The target is a cyanovirin-N domain-containing protein from Fusarium: MSTSETYVIRVSCESHEVNGMHVTHNSDKNLILTLDNVGTLDFCLQYNINETALILKDDLRSDFLSVIGPSGRGPYKLRTSPETRPFGIGSMIYHGFSMNVLDDGTGDHLLGIADENINDGHWVAWRNPNGSGEWSVYWVTPRPYNKEDLPGGVPIELILHSKE

The starting design is a 92-residue minibinder: MRRRRRRGRGRRAVLRISPKGVTMSDVVKLDKENPELDELYREELELFFKVENEGIPLTEEELKKYNEVVRRRAEILSKYFPDPFEIIEVDD

The predicted pose of the binder on its target:
């Protein structure tokens, strides 16, 4: 029986409360981090059009994992989009995710961004002090990232874990 | 309804992440020579967070301001880079 590989996105962050959280949708369809097992999002890997994309499983729409943020600079918020086209304001930064096998014997992959212009960045978990208190995920680059843009942000890794 | 049923393609410019061949020292120099860029970025970021993190839609005036901020950044960057924007088509 052949099936598409399905992934859950989990957080790795040594010695912080966000360690072990996974990516899900809140009631407003924003991507957040949670420890709850309810509403776990499953993503399928797709190689259409020479791009690596992660598509939400069992959705009649082709919702894509994407990042969006202020043009040319970020920070870029991790979200799902119904298409690869931009929705709302901000930079239309699609696709180009990277998956690197972890050399820890688990077979899991490190999720990153392979786009040549921002591949020197990293993920940050951030709880907006003016928001809902939920953790969101951003991709930030060394230039011109300023810690004051995401005060209290926590550097993290995102792990693609296969649900086989 | 009648205005909302108009069938046309909108266009929006998005600033490329970084033109080819640009180093970090070039970016630092660009920012230093153009202090307006940082202010424009701060205005853009504030409006972005209002929508994406606080869930507050932009008013028509705020959207107009957002588009003006992006246009001004493009004008400055075009003096350094020949093609700072990518034009995309969006459905209306």
């Amino acid at each position: 029986m052949s099936t598409s590989e399905t992934y859950v996105i989990r957080v790795s962050c040594e010695s912080h409360e966000v360690n072990g959280m996974h990516v899900t949708h809140n009631s407003d369809k924003n991507l957040i981090l949670t420890l709850d097992n309810v509403g776990t999002l499953d993503f399928c890997l797709q190689y259409n059009i020479n791009e690596t994309a992660l598509i939400l499983k069992d959705d009649l729409r082709s919702d894509f994992l994407s990042v969006i943020g202020p043009s040319g600079r970020g920070p870029y918020k991790l979200r799902t989009s119904p298409e690869t086209r931009p929705f709302g304001i901000g930079s239309m930064i699609y696709h180009g995710f990277s998956m690197n096998v972890l050399d820890d014997g688990t077979g899991d992959h490190l999720l990153g961004i392979a786009d040549e212009n921002i591949n020197d960045g990293h993920w940050v978990a951030w709880r907006n002090p003016n928001g809902s208190g939920e953790w969101s995920v951003y991709w930030v680059t060394p230039r011109p990232y300023n810690k004051e843009d995401l005060p209290g942000g926590v550097p993290i890794e995102l792990i693609l874990h296969s649900k086989e | 309804m009648r205005r909302r049923r108009r069938r046309g393609r909108g266009r929006r410019a998005v600033l490329r992440i970084s033109p080819k061949g640009v180093t970090m020292s070039d970016v630092v120099k660009l920012d230093k020579e153009n202090p307006e860029l940082d202010e424009l970025y701060r205005e853009e970021l504030e409006l972005f967070f209002k929508v994406e993190n606080e869930g507050i839609p932009l008013t028509e005036e705020e959207l107009k301001k957002y588009n003006e901020v992006v246009r001004r950044r493009a004008e400055i960057l075009s003096k350094y880079f020949p093609d700072p924007f990518e034009i995309i088509e969006v459905d209306d």

The site centers on the target's I68 to R79 stretch and its neighboring I89 loop, with the aromatic W126 and Y138 alongside. The binder lays helix 2 across this surface, while helix 1 meets target R143 and a loop reaches target N117. All structures here are predictions, and every verdict on binding is computed from them rather than measured.

## Mutant 1: R42L

Q: What happens when R42L puts a leucine into the binder's helix 2?

A: The swap is expected to reduce affinity. Binder R42 has no stable contact with the target, yet with leucine the complex cannot be modelled reliably. The lost charge may matter, but the contacts offer no explanation. The starting design remains the parent sequence, on which the next swap is made.

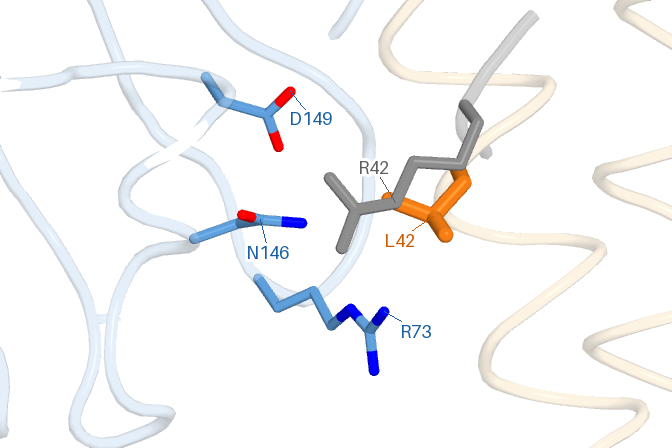
R42L near target R73, N146 and D149, with the old side chain in gray, the new one in orange and target residues in blue. Dashes in these pictures mark polar contacts in a single prediction; the discussion ignores those that don't recur across predictions.

## Mutant 2: R42V

Q: How does a smaller side chain, R42V, fare at the same position?

A: It too is disfavored by the calculation. Valine finds no lasting partner, although binder D31 gains a salt bridge to target R73. Both nonpolar replacements fall short, which suggests that arginine's charge or polarity is useful here.

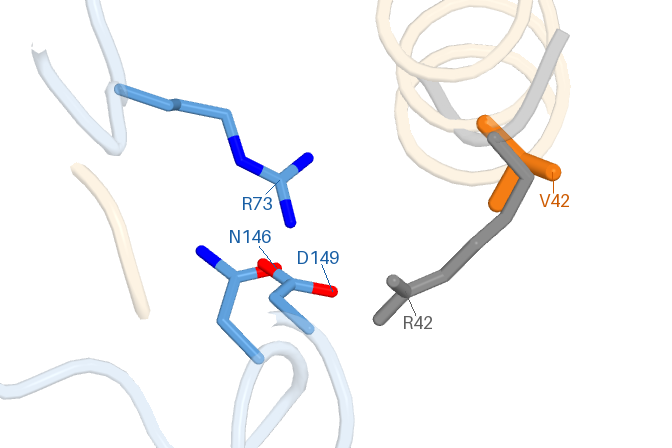
R42V with target R73, N146 and D149.

## Mutant 3: V28A

Q: What does V28A do in the binder's helix 1?

A: It is expected to enhance affinity. Valine rests against target R143, whereas alanine only grazes G72, R73, R143 and P144. Binder D31 trades its salt bridge with target R143 for contact with target R73, and binder I17 and M24 pick up target M92 and N117, respectively. The smaller side chain may let the helix settle differently. V28A enters the parent sequence.

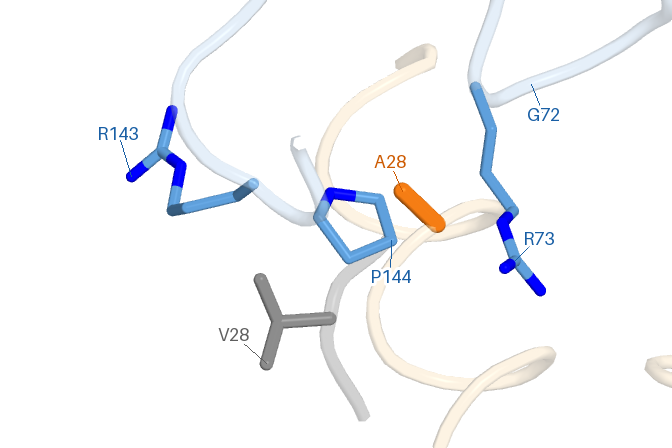
V28A with target G72, R73, R143 and P144, the old binder overlaid on the new pose.

## Mutant 4: V90Y

Q: Suppose V90Y places an aromatic ring on the binder's strand 2. What follows?

A: The calculation disfavors it. Valine brushes target R85, but tyrosine makes no consistent contact. The binder shifts, bringing its P19 against target E116 and losing the contacts just gained by its I17, M24 and D31. Those losses may explain the result.

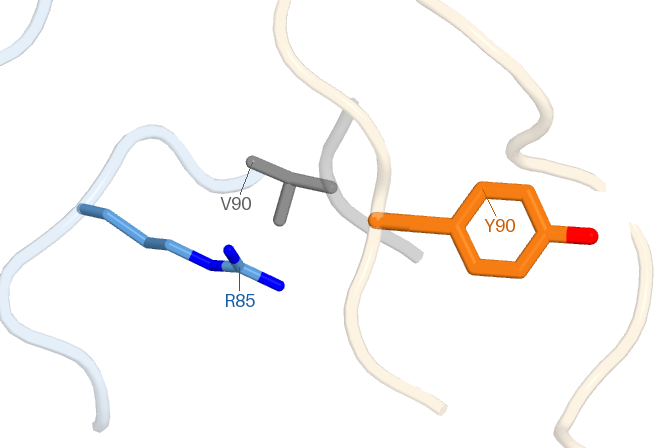
V90Y beside target R85.

## Mutant 5: P19L

Q: How does P19L, in the loop after the binder's strand 1, affect binding?

A: Predicted affinity falls. Proline lies against target M92, while leucine meets target G72 in a shifted pose. Despite new contacts with target S71 and R143, binder I17 leaves target M92 and binder E44 loses its hydrogen bond to target S91. Proline's rigidity may help shape this loop.

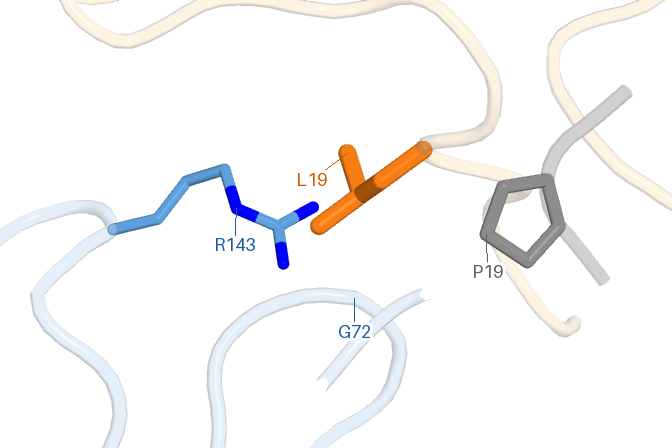
P19L with target G72 and R143, the old binder overlaid on the new pose.

## Mutant 6: R6V, P19L, V90Y

Q: What if P19L and V90Y are combined with R6V, near the binder's N-terminus?

A: The combination is disfavored by the calculation. Binder Y90 now reaches target P86, but L19 makes only glancing contacts, and position 6 stays unengaged. The pose moves, and binder I17, M24 and D31 again lose their recently gained contacts. No single swap can be assigned the blame.

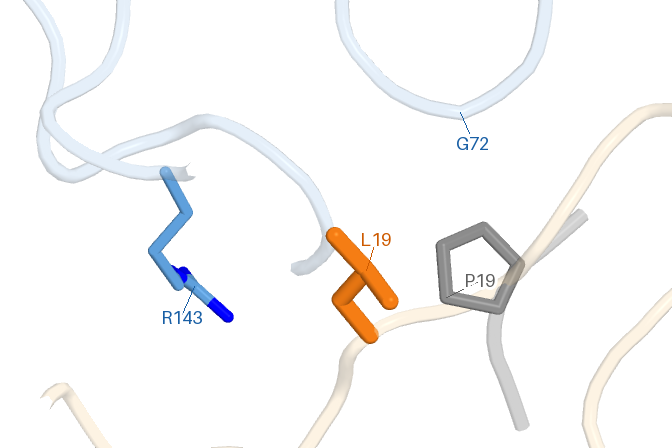
P19L with target G72 and R143, the old binder superimposed on the new pose.

## Mutant 7: L45V

Q: What comes of shortening a side chain in the binder's helix 2 with L45V?

A: A large reduction in affinity is expected. Leucine nestles among target P70, P75 and D149, and with valine no dependable binding arrangement emerges. Valine has less reach and suits helices less well, so hydrophobicity alone appears insufficient here.

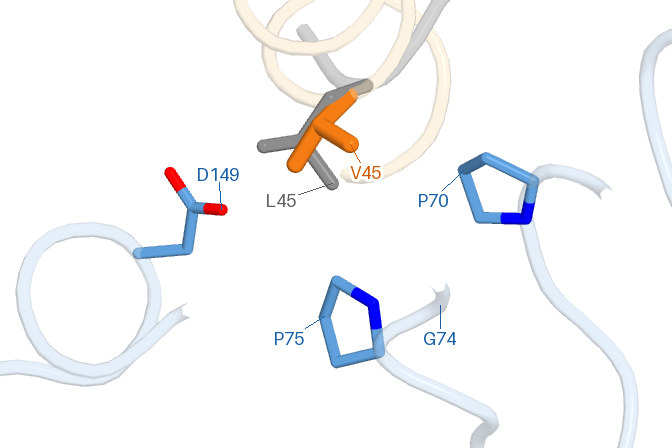
L45V with target P70, G74, P75 and D149.

## Mutant 8: I17Y, L47S, F48Q

Q: How does the binder respond to the loop swap I17Y together with L47S and F48Q in helix 2?

A: The calculation strongly disfavors this mutant, and its placement on the target becomes uncertain. In the parent sequence, F48 covers target I68, G69, P70, I89, G90 and Y138. Binder I17 lies against target S91 and M92, and binder L47 skims target I89. Putting polar glutamine on a largely nonpolar patch is a plausible cause, though the swaps are not tested separately.

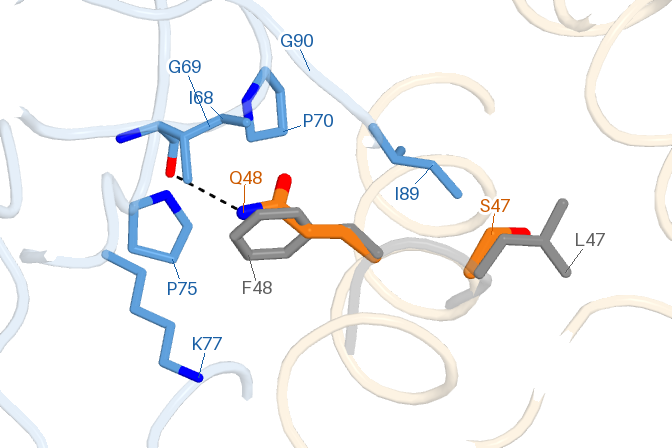
F48Q and L47S with target I68, G69, P70, P75, K77, I89 and G90.

## Mutant 9: R16N, E52Q, E89D

Q: What about R16N in a binder loop, E52Q in helix 2 and E89D in strand 2?

A: Together they are expected to reduce affinity sharply. Binder E52 forms salt bridges with target K77 and R79; neutral glutamine keeps hydrogen bonds but cannot pair charges. Binder R16 hydrogen-bonds to the target backbone at G88 and G90, which the shorter asparagine does not. Binder position 89 has no persistent contact either way. The pose shifts, and the losses at 16 and 52 could both contribute.

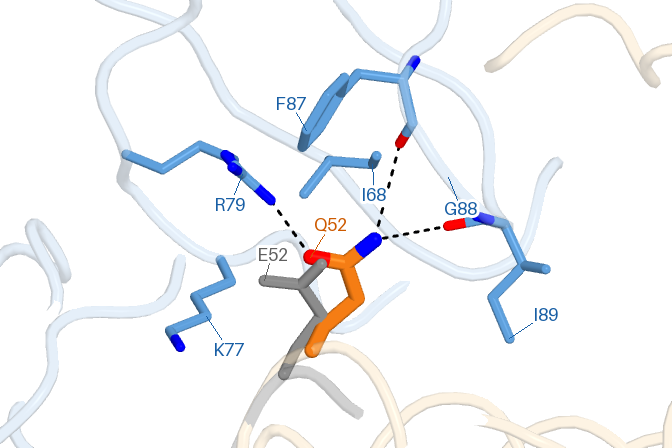
E52Q with target I68, K77, R79, F87, G88 and I89.

## Mutant 10: M24S, D31E, V90Y

Q: Where do M24S and D31E in helix 1, joined by V90Y, take the binder?

A: This mutant is favored by the calculation. Binder M24 lies against target G72, M92 and N117. In the shifted pose, serine hydrogen-bonds to target D120 and T141, and its backbone bonds to that of N117. The longer binder E31 turns a simple contact with target R73 into a salt bridge, and binder Y90 settles against target R85 and P86.

Binder R9 and R12 also gain bonds to the target backbone, although binder D38 loses its salt bridge to target R73. V90Y alone is disfavored, so it either depends on its companions or is carried by them. All three swaps join V28A in the parent sequence.

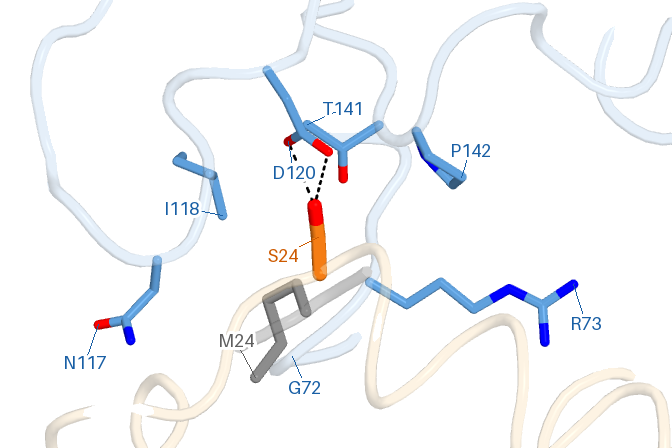
M24S with target G72, R73, N117, I118, D120, T141 and P142, the old binder overlaid on the new pose.

## Mutant 11: T23S, S24V, S25M

Q: What is the effect of T23S, S24V and S25M, where the binder's helix 1 begins?

A: Predicted affinity drops steeply. In the parent sequence, S24 and S25 both hydrogen-bond to target D120, while T23 touches the target lightly. After the swaps the binder moves, and none of these positions holds a contact. Valine and methionine lack hydroxyl groups, so loss of this polar network is a likely cause.

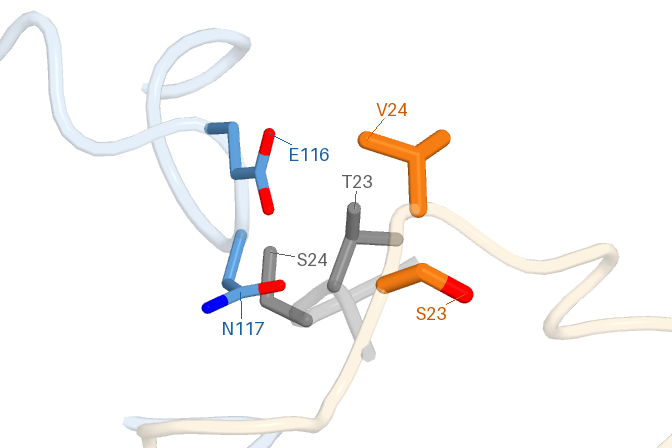
S24V and T23S with target E116 and N117, the old binder overlaid on the new pose.

## Mutant 12: R6V, R7S, P19L

Q: How do the binder loop swaps R6V, R7S and P19L compare with the parent sequence?

A: They are disfavored by the calculation. Neither arginine has a stable partner, and of their replacements only S7 brushes the target, at R85. Binder L19 keeps the backbone hydrogen bond to target N117 and adds contact with G72. Binder R16 gains bonds to the target backbone, but R9 and R12 lose theirs to target F87 and P86. These mixed changes give no clear explanation.

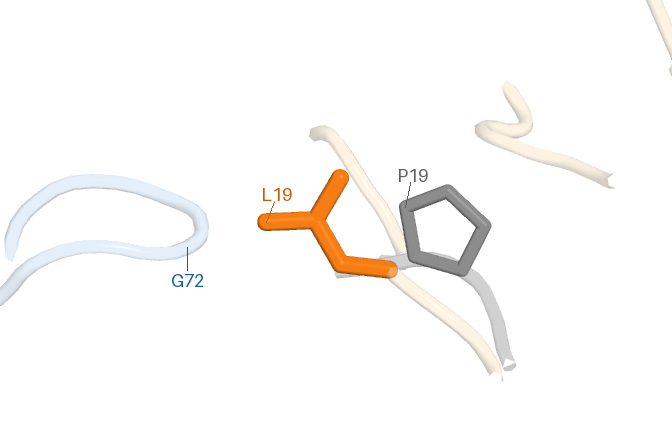
P19L beside target G72.

## Mutant 13: R6V

Q: What does R6V do on its own?

A: Expected affinity is essentially unchanged. Neither side chain engages the target steadily, which fits a neutral result, although some helix 1 contacts rearrange. The parent sequence keeps R6.

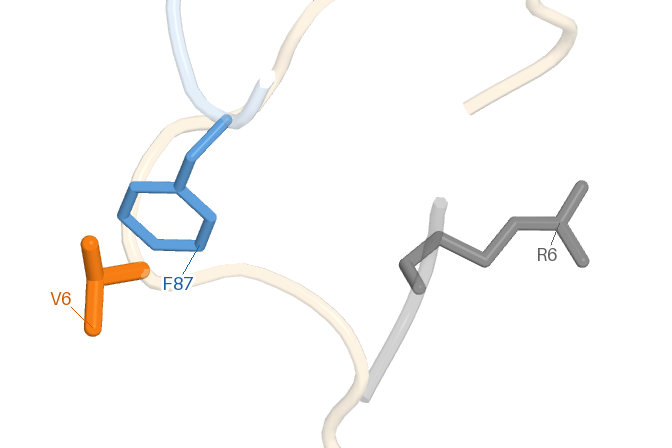
R6V with target F87, the old binder overlaid on the new pose.

## Mutant 14: N53L

Q: What happens when N53L makes the far end of the binder's helix 2 more hydrophobic?

A: The swap is expected to reduce affinity. Asparagine touches target W126 and hydrogen-bonds to N128 and Y138. Leucine keeps only the W126 contact, and binder F49 loses touch with target Y138. Even beside aromatic rings, this position seems to need a hydrogen-bonding group.

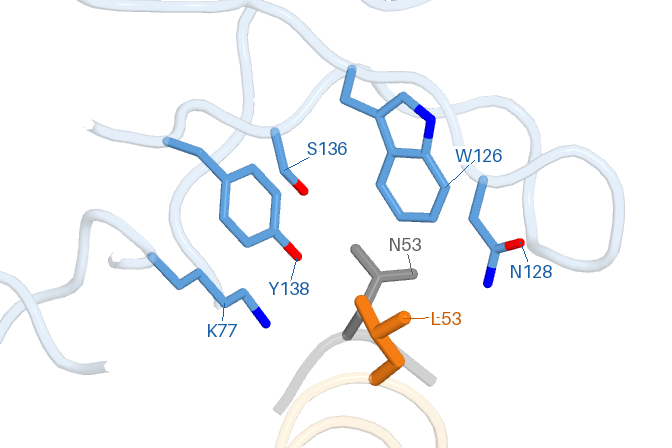
N53L with target K77, W126, N128, S136 and Y138.

## Mutant 15: R7S

Q: How does R7S fare alone?

A: The calculation shows no real preference. Binder position 7 has no lasting contact before or after, and backbone hydrogen bonds lost at binder R9 and L15 carry no evident cost. The swap is not kept. With R6V and R7S each neutral, P19L becomes the likeliest liability in mutant 12.

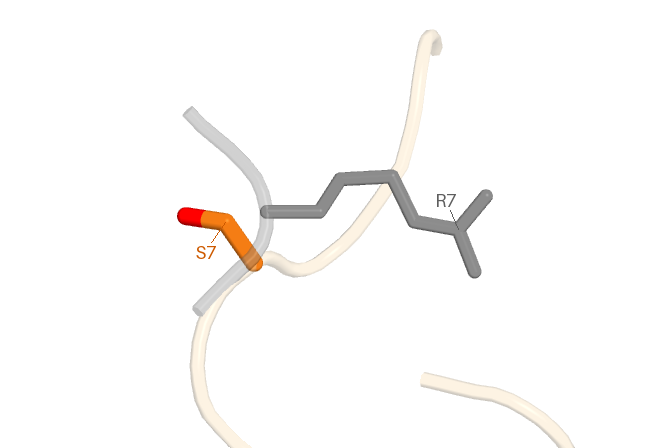
R7S, with no target residue near enough to be drawn.

## The resulting design

The best design carries M24S, V28A, D31E and V90Y, and the calculation strongly favors it over the start: MRRRRRRGRGRRAVLRISPKGVTSSDVAKLEKENPELDELYREELELFFKVENEGIPLTEEELKKYNEVVRRRAEILSKYFPDPFEIIEYDD

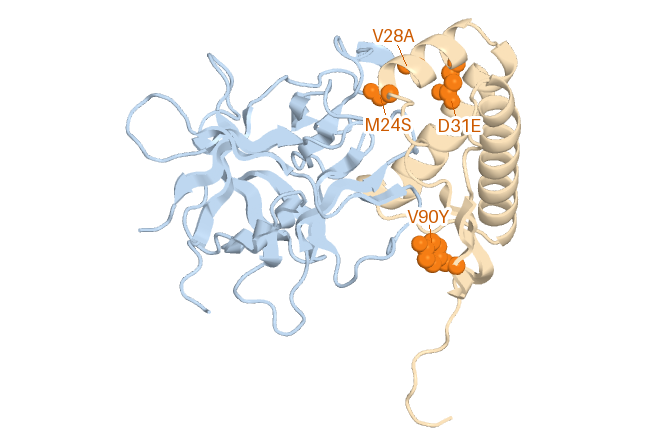
The whole final complex, with the target in pale blue, the binder in pale orange and side chains that differ from the start as orange spheres.

## What this target wants

The predictions favor large hydrophobic side chains along the binder's helix 2, where L45, F48 and F49 cover the target surface around I68, P70, P75 and W126. Polar partners flank them: an acid at binder position 52 for target R79, an amide at 53 for target N128 and Y138, and arginine at 42, which pairs with target D149 in the final model.

In helix 1, they favor small hydroxyl-bearing residues at 24 and 25 for target D120, and alanine at 28. Binder E31, facing target R73, and Y90, against target R85 and P86, are favored as a set with S24, with no individual benefit established.

The calculations argue against shortening binder L45, putting leucine at 19 or 53, or replacing R42 with leucine or valine. They also strongly disfavor combinations that make F48 polar, neutralize E52 or remove the serines at 24 and 25. Binder positions 6 and 7 each appear to tolerate a swap, with nothing gained.